Mutating an antibody Fv against ZapA

The target is cell division protein ZapA from Bacteroidota: MATTYQEEGKNLKINVFIADEKYAILIPRNEHQSDEEEIIRRSAKRVNDAIRELESVQKGITRVNSLAMVALQLAVNLSKLSAAHQSRENDIEKSLRELEAELGEEVKRINEYISKE

The starting Fv, numbered sequentially along each chain, is: VH: DVQLQESGPSLVKPSQTLSLTCSVTGDSDSIFVLSWIRKFPGNRLEYMGYVFESFFAFYNPSLKSRISITRDTSKNQYYLDLNSVTTEDTATYYCANGTGYYWGQGTLVTVSA VL: DIVLTQSPATLSVTPGNSVSLSCRASQSVNSYLHWYQQKSHESPRLLIKAASTRMSGIPSRFSGSGSGTDFTLSINSVETEDFGMYFCQQDYQFPATFGGGTKLEIK

A model of the two together, with the target as the first chain:
């Protein structure tokens, strides 16, 4: 698919196809523009590839049903990723609290030593 | 690119469960549907079923409740289990993606006493 | 299930000649009929998708036609690497089904 480029002031307009429909998407013009465009195009390709494979094994499936199956899978993947991220943040916070407590005990011991002098 | 490879036992006894693995290497994120197909002696091909990603599996009614197709995303592997096999299940087993563009090399499974 | 009947079962041809392979479906599959080649000890290779769409990398001597119940795979000027089995497959109705195959062999 050819990339379509249009200037929109502070934004770049790109066109992508999803499930055989064209969508115009605005991306801010900044140093991250090419990375964001790549992510959007890769994501659209992923959706289209999933639809194509699903419809290749079950032609009786409606476009609505195939989109629903793809959407549910993506939503579940996102929920699992979010849960894993939150669990990792909790582990890091626990480790930091334990380190803070250990450092606090050392400071306390140092202060007690200085006071007896 | 994607490579698919079947593995598992080449000999299974009647009444046992046939268990095969399809390993995916390369761009595994490009596989959304994984199908199992078998080729009997005499060149007859049978579509066994597929799994879409992790949750949706669909099976050929001819295999009814004997078949299970599952996925382990952490290992990039898909599994075929076929219960209560008979000599009629002797075939070369293939895994393929949904479009039929990628196929494994096939593995011959013989069911015999 | 939709039954696909391929004919002939065996087709003997001298390299350089052209051939046509037939696939007939027991009911309409619209254009959801695909052609595979399988050589000895190899995996099936998708040649033609949706009756007439040649896959990337497939030589132009292969072409497909038909719709509904009658489909044809044509090979113009058969080459020695073309010998092997040819299968049609439908995915219009689940489960997908395959034809019994046509063996293309040297005369």
């Amino acid at each position: 698919m050819a990339t379509t480029y249009q200037e929109e002031g502070k934004n770049l307009k790109i066109n992508v196809f999803i499930a055989d429909e064209k969508y115009a998407i605005l991306i801010p013009r900044n140093e991250h523009q090419s990375d964001e465009e790549e992510i959007i195009r890769r994501s659209a390709k992923r959706v289209n590839d999933a639809i194509r494979e699903l419809e290749s094994v079950q032609k009786g499936i409606t476009r609505v049903n195939s989109l629903a199956m793809v959407a549910l899978q993506l939503a579940v993947n996102l929920s699992k990723l979010s849960a894993a991220h939150q669990s990792r943040e909790n582990d890091i916070e626990k480790s930091l609290r334990e380190l803070e407590a250990e450092l606090g005990e050392e400071v306390k011991r140092i202060n007690e030593y200085i006071s007896k002098e | 690119d994607v490579q698919l490879q079947e593995s598992g036992p080449s000999l299974v006894k009647p009444s046992q469960t046939l268990s095969l693995t399809c390993s995916v290497t390369g761009d595994s994120d490009s596989i959304f549907v994984l199908s199992w197909i078998r080729k009997f002696p005499g060149n007859r091909l049978e579509y066994m079923g597929y799994v879409f990603e992790s949750f949706f599996a669909f099976y050929n009614p001819s295999l009814k409740s004997r078949i299970s197709i599952t996925r382990d995303t952490s290992k990039n592997q898909y599994y075929l289990d076929l219960n209560s096999v008979t000599t009629e299940d002797t075939a070369t087993y293939y895994c393929a993606n949904g479009t039929g563009y990628y196929w494994g090399q096939g593995t011959l499974v013989t069911v015999s006493a | 299930d939709i039954v696909l009947t391929q004919s002939p079962a065996t087709l003997s041809v001298t390299p350089g000649n052209s051939v046509s392979l037939s696939c007939r479906a027991s009911q309409s599959v619209n254009s959801y009929l695909h052609w595979y080649q399988q050589k000895s000890h190899e995996s099936p290779r998708l040649l033609i998708k949706a009756a007439s769409t040649r896959m990337s990398g497939i030589p132009s001597r292969f072409s497909g036609s038909g719709s509904g119940t009658d489909f044809t795979l044509s090979i113009n000027s058969v080459e020695t690497e073309d010998f092997g089995m040819y299968f049609c497959q439908q995915d219009y109705q689940f489960p997908a089904t395959f034809g019994g195959g046509t063996k293309l062999e040297i005369k």

All structures and effects described here come from computation, and none from experiment.

Q: Heavy-chain D29, in CDR-H1, grazes target R46. What does D29G do?

A: The predicted effect is neutral, and the parent sequence stays. Glycine also grazes R46, so the acidic side chain probably adds little.

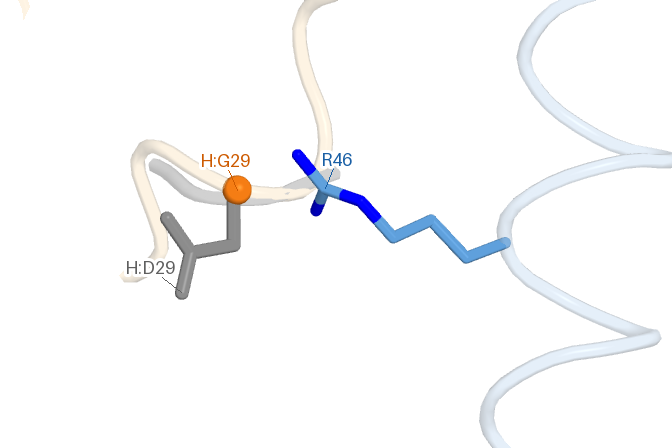
Heavy-chain D29G beside target R46, with the old side chain gray, the new orange and the target's residues blue. Dashes in these pictures mark polar contacts in a single prediction; a bond that most other predictions lack is treated as absent in the text.

Q: Heavy-chain S30 brushes target E53, while heavy-chain F55, in CDR-H2, rests on target Q73 and V76. How does S30M with F55N fare?

A: It underperforms badly in silico and is dropped. The mutant cannot be placed reliably on the target. Losing a hydrophobic contact at position 55 is a plausible cause, but either mutation could be responsible.

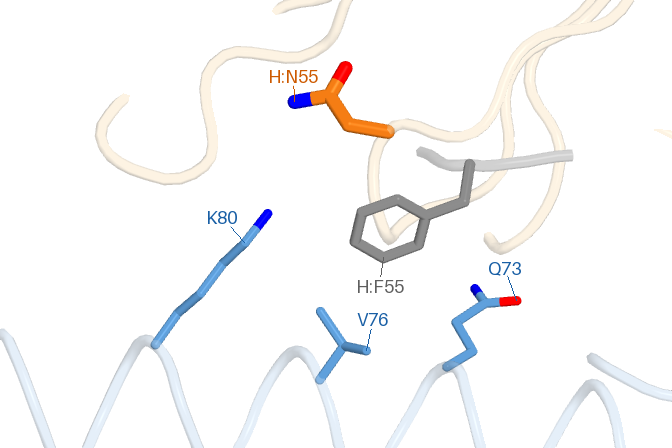
Heavy-chain F55N with target Q73, V76 and K80.

Q: Light-chain Y32, in CDR-L1, lies against target K59. What follows from Y32N?

A: The prediction hardly moves, so tyrosine stays. Asparagine also meets K59, suggesting that this contact needs no ring.

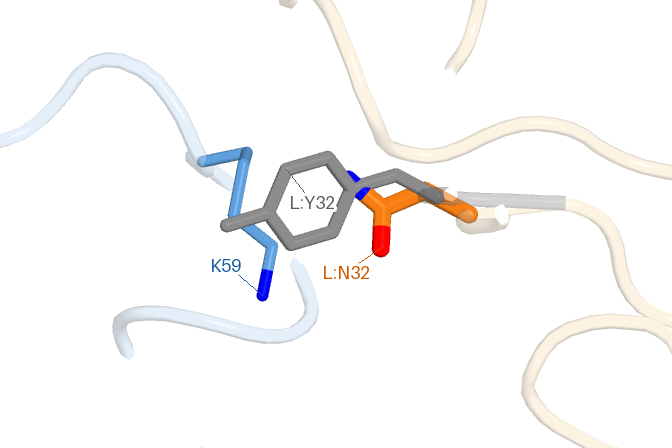
Light-chain Y32N with target K59.

Q: Heavy-chain F52, in CDR-H2, covers target A50, L54, M69 and V70. What about F52V?

A: The mutation is computed to be unfavorable and is discarded. No dependable binding arrangement emerges; valine is probably too short to span this hydrophobic patch.

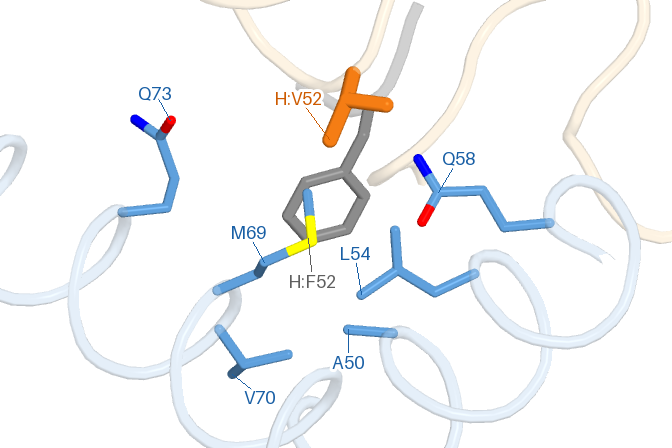
Heavy-chain F52V among target A50, L54, M69 and V70.

Q: Suppose that same phenylalanine changes by heavy-chain F52L, alongside light-chain K49Q, at a framework lysine that skims target S56. What then?

A: The predicted effect is strongly negative, and neither is kept. The modelled complex is again uncertain. The patch may need a broad aromatic ring, although K49Q could share the blame.

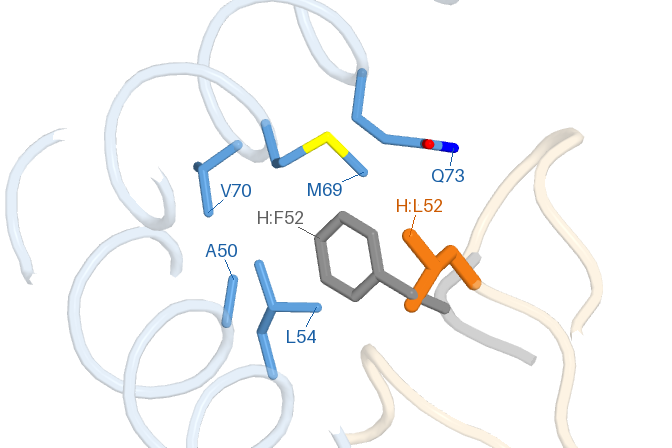
Heavy-chain F52L among target A50, L54, M69 and V70.

Q: In CDR-H2, heavy-chain Y50 contacts target L54 and V57 and hydrogen-bonds to Q58, while heavy-chain F56 contacts target M69 and L72. What do Y50T and F56L do together?

A: They are computed to be highly unfavorable and are dropped, with no trustworthy structure to inspect. Shrinking both aromatics probably sacrifices hydrophobic coverage, but their effects cannot be separated.

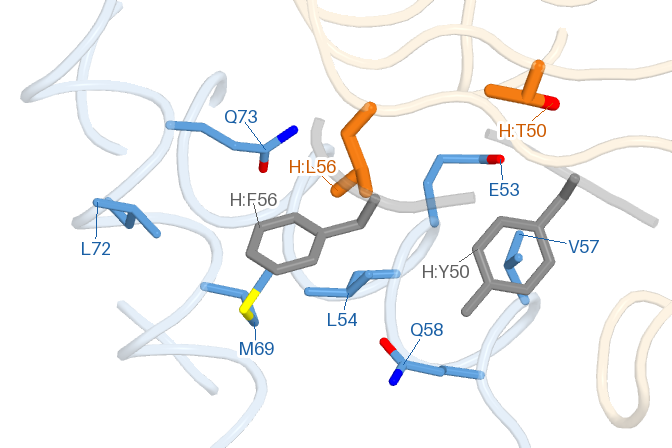
Heavy-chain Y50T and F56L with target L54, V57, Q58, M69 and L72.

Q: Heavy-chain F55 sits against target Q73 and V76. How does F55L compare?

A: It outperforms the parent sequence in silico and replaces it. Leucine keeps both contacts, reaches target L72 and adds a backbone hydrogen bond to Q73. Its branched hydrophobic side chain seems to fit this helix better than a flat ring.

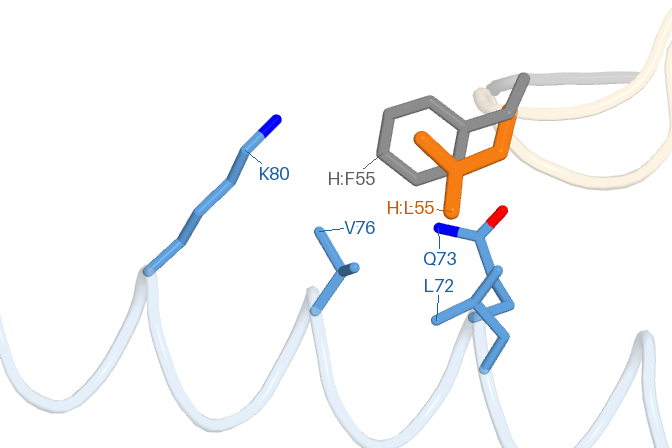
Heavy-chain F55L with target L72, Q73 and V76.

Q: Heavy-chain T99, in CDR-H3, leans on target E53. What comes of T99N?

A: Essentially nothing changes in silico, and threonine remains. Asparagine only brushes target E53 and S56, so close packing here appears dispensable.

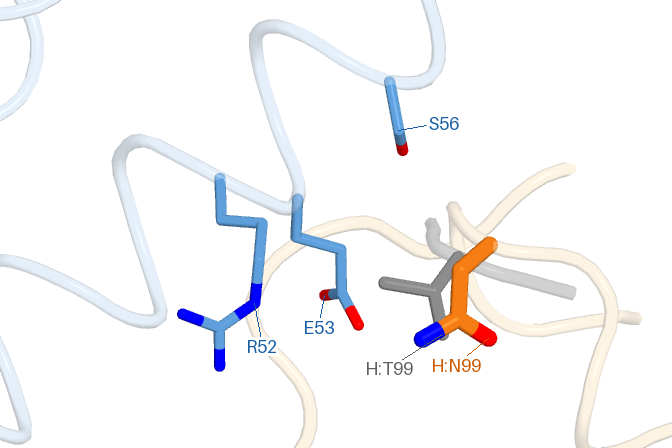
Heavy-chain T99N with target R52, E53 and S56.

Q: In CDR-L3, light-chain D91 contacts target S56 and K59, and light-chain Y92 grazes target K59 and G60. What is the effect of D91S with Y92T?

A: The predicted effect is positive, and both enter the parent sequence. S91 forms a backbone-to-backbone hydrogen bond with target K59, as T92 does with G60. Smaller side chains may let the two loops approach, though neither mutation can be credited alone.

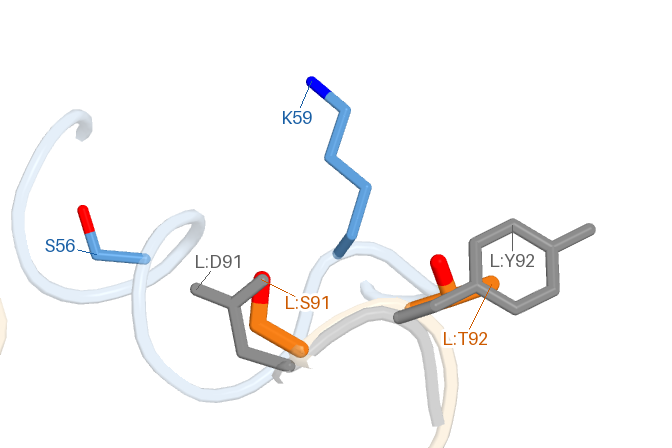
Light-chain D91S and Y92T with target S56 and K59.

Q: Heavy-chain F32, in CDR-H1, lies along target R46, D49, A50 and E53. Both it and heavy-chain G98, in CDR-H3, make backbone hydrogen bonds to target E53. What happens with F32Y plus G98E?

A: The pair is computed to be neutral and is not adopted. Tyrosine preserves the ring's contacts, while glutamate finds no stable partner. The hydrogen bond from heavy-chain N97 to target E53 disappears, as do both new light-chain bonds. The contacts do not explain why these losses cost so little.

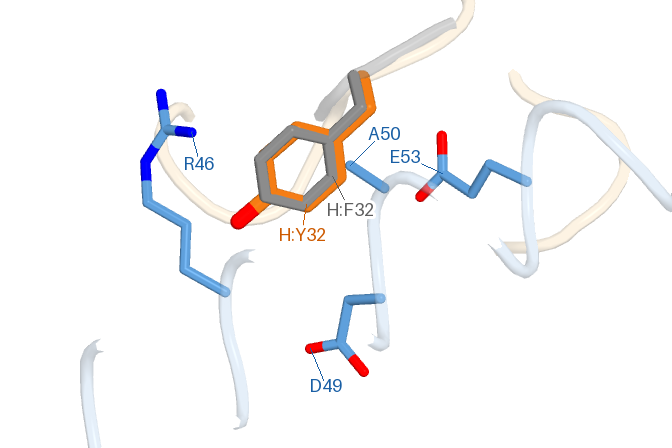
Heavy-chain F32Y with target R46, D49, A50 and E53.

Q: Heavy-chain S30 lightly touches target E53, and heavy-chain T99 presses against it. Where do S30K and T99S lead?

A: To a computed tie, leaving the parent sequence unchanged. Both new residues only graze target E53, serine also grazes target S56, and heavy-chain G98 loses its hydrogen bond. The lysine apparently gains little from the nearby negative charge.

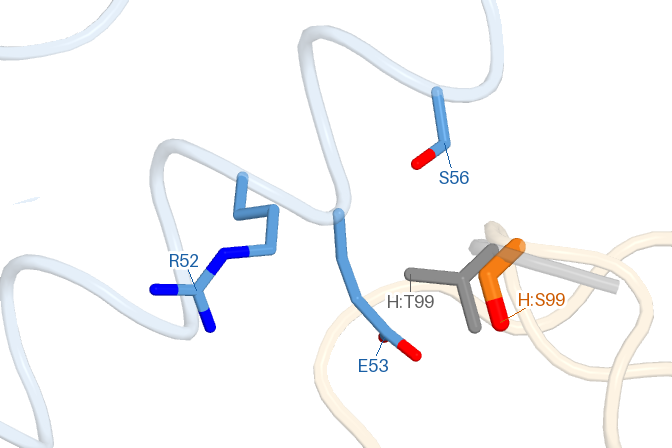
Heavy-chain T99S with target R52, E53 and S56.

Q: What does heavy-chain F32Y do alone, where phenylalanine lines target R46, D49, A50 and E53?

A: The mutant matches the parent sequence in silico and is set aside. The contacts persist, suggesting that the shared ring does the work and the hydroxyl is merely tolerated.

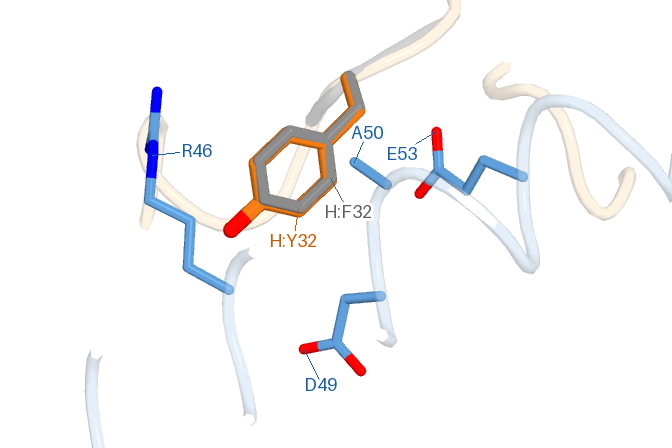
Heavy-chain F32Y beside target R46, D49, A50 and E53.

Q: Heavy-chain F32 lines that same stretch, and heavy-chain F58, in CDR-H2, touches target M69. How about F32L with F58V?

A: This mutant underperforms by a wide margin in silico and is rejected. Its position on the target is unresolved. Smaller aliphatic side chains may fail to replace one ring or both.

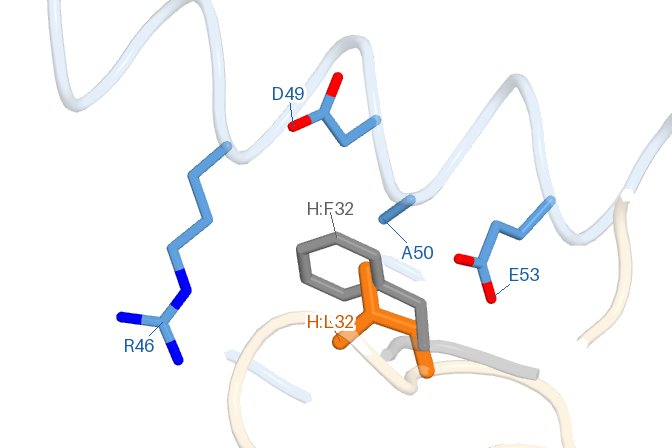
Heavy-chain F32L with target R46, D49, A50 and E53.

Q: Heavy-chain G98 hydrogen-bonds through its backbone to target E53. What does G98S bring?

A: No appreciable change is predicted, so glycine stays. Serine settles against target E53, while heavy-chain N97 and T99 lose their contacts with it. The gain and losses may cancel.

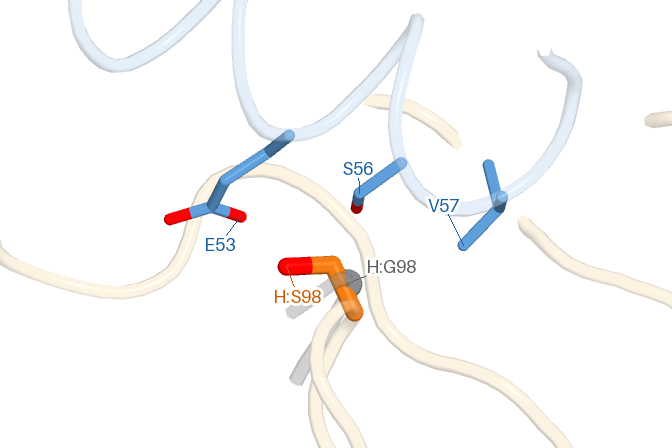
Heavy-chain G98S with target E53, S56 and V57.

Q: Heavy-chain F32 and G98 both engage target E53, with the ring extending to R46, D49 and A50. What results from F32V with G98F?

A: A large negative effect is predicted, and the pair is discarded. Valine reaches only target A50 and E53, and the new phenylalanine meets S56 and V57. Heavy-chain F58 gains target Q58, but heavy-chain V33 loses target L54, and the hydrogen bonds from heavy-chain positions 32, 97 and 98 to target E53 vanish. Moving bulk between the loops may unseat them from the helix.

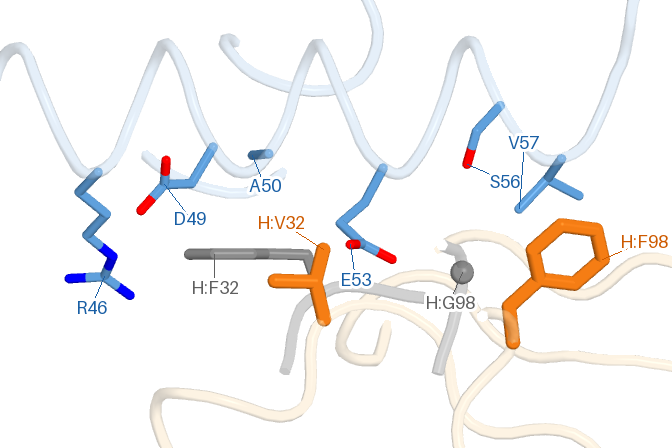
Heavy-chain F32V and G98F with target R46, D49, A50, E53, S56 and V57.

Q: Heavy-chain S35, in CDR-H1, skims target V57; heavy-chain Y50 rests on V57 and hydrogen-bonds to target Q58. How do S35G and Y50I fare?

A: They are computed to be unfavorable and are not kept. Isoleucine retains the V57 contact, and glycine makes no lasting one. The missing bond to Q58 is a likely cost, though S35G may contribute.

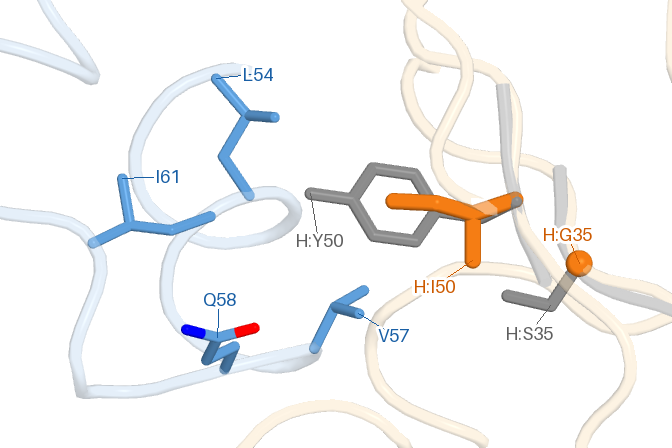
Heavy-chain S35G and Y50I with target L54, V57 and Q58.

Q: Heavy-chain E53, in CDR-H2, forms a salt bridge with target R46 and touches Q73, while heavy-chain F32 spans target R46, D49, A50 and E53. What do heavy-chain F32Y and E53L yield?

A: The mutant outperforms the parent sequence in silico, and both mutations are kept. Leucine gives up the salt bridge and nestles against target V70 and Q73. Tyrosine contacts target D49, A50 and E53, losing R46 and its backbone hydrogen bond. Heavy-chain Y50 regains target L54, and heavy-chain G98 bonds to target S56. Meanwhile, heavy-chain N97 and T99 release target E53, and light-chain T92 loses its bond to target G60. Since F32Y alone is neutral, leucine's hydrophobic contact probably drives the gain, although the mutations may cooperate.

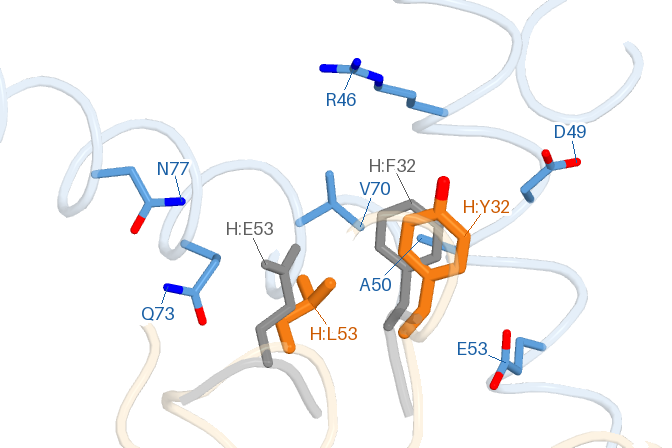
Heavy-chain F32Y and E53L with target R46, D49, A50, E53, V70 and Q73.

The best design carries heavy-chain F32Y, E53L and F55L with light-chain D91S and Y92T. It far outperforms the starting Fv in silico, and its interface is predicted with moderate confidence.

Its sequence is: VH: DVQLQESGPSLVKPSQTLSLTCSVTGDSDSIYVLSWIRKFPGNRLEYMGYVFLSLFAFYNPSLKSRISITRDTSKNQYYLDLNSVTTEDTATYYCANGTGYYWGQGTLVTVSA VL: DIVLTQSPATLSVTPGNSVSLSCRASQSVNSYLHWYQQKSHESPRLLIKAASTRMSGIPSRFSGSGSGTDFTLSINSVETEDFGMYFCQQSTQFPATFGGGTKLEIK

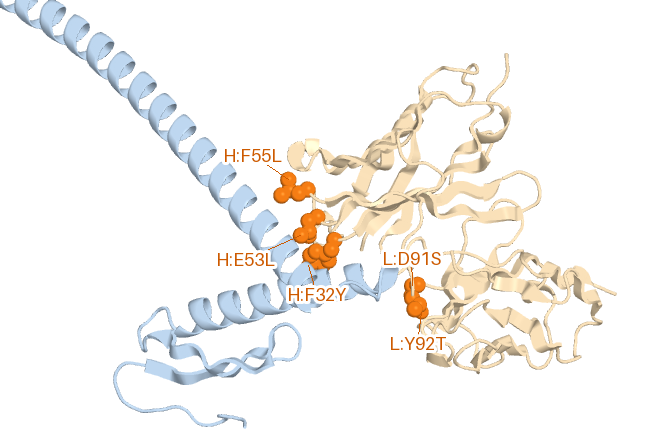
The final complex, with the target pale blue, the binder pale orange and the side chains that differ from the start as orange spheres.

The predictions favor a largely hydrophobic CDR-H2 against the target's helices. That means phenylalanine at heavy-chain 52 over target A50, L54, M69 and V70, tyrosine at heavy-chain 50 to bond with target Q58, and leucines at heavy-chain 53 and 55 around target Q73. They also favor phenylalanine or tyrosine at heavy-chain 32, backbone hydrogen bonds to target E53 and Q73, and small polar residues at light-chain 91 and 92 beside the loop bearing target K59.

The changes to avoid, by these predictions, are shrinking heavy-chain F52 and, on the weaker evidence of paired mutations, removing the rings at heavy-chain 32, 50, 56 and 58 or making heavy-chain 55 polar. The substitutions tried at heavy-chain 29, 30, 98 and 99 and light-chain 32 offer no computed gain.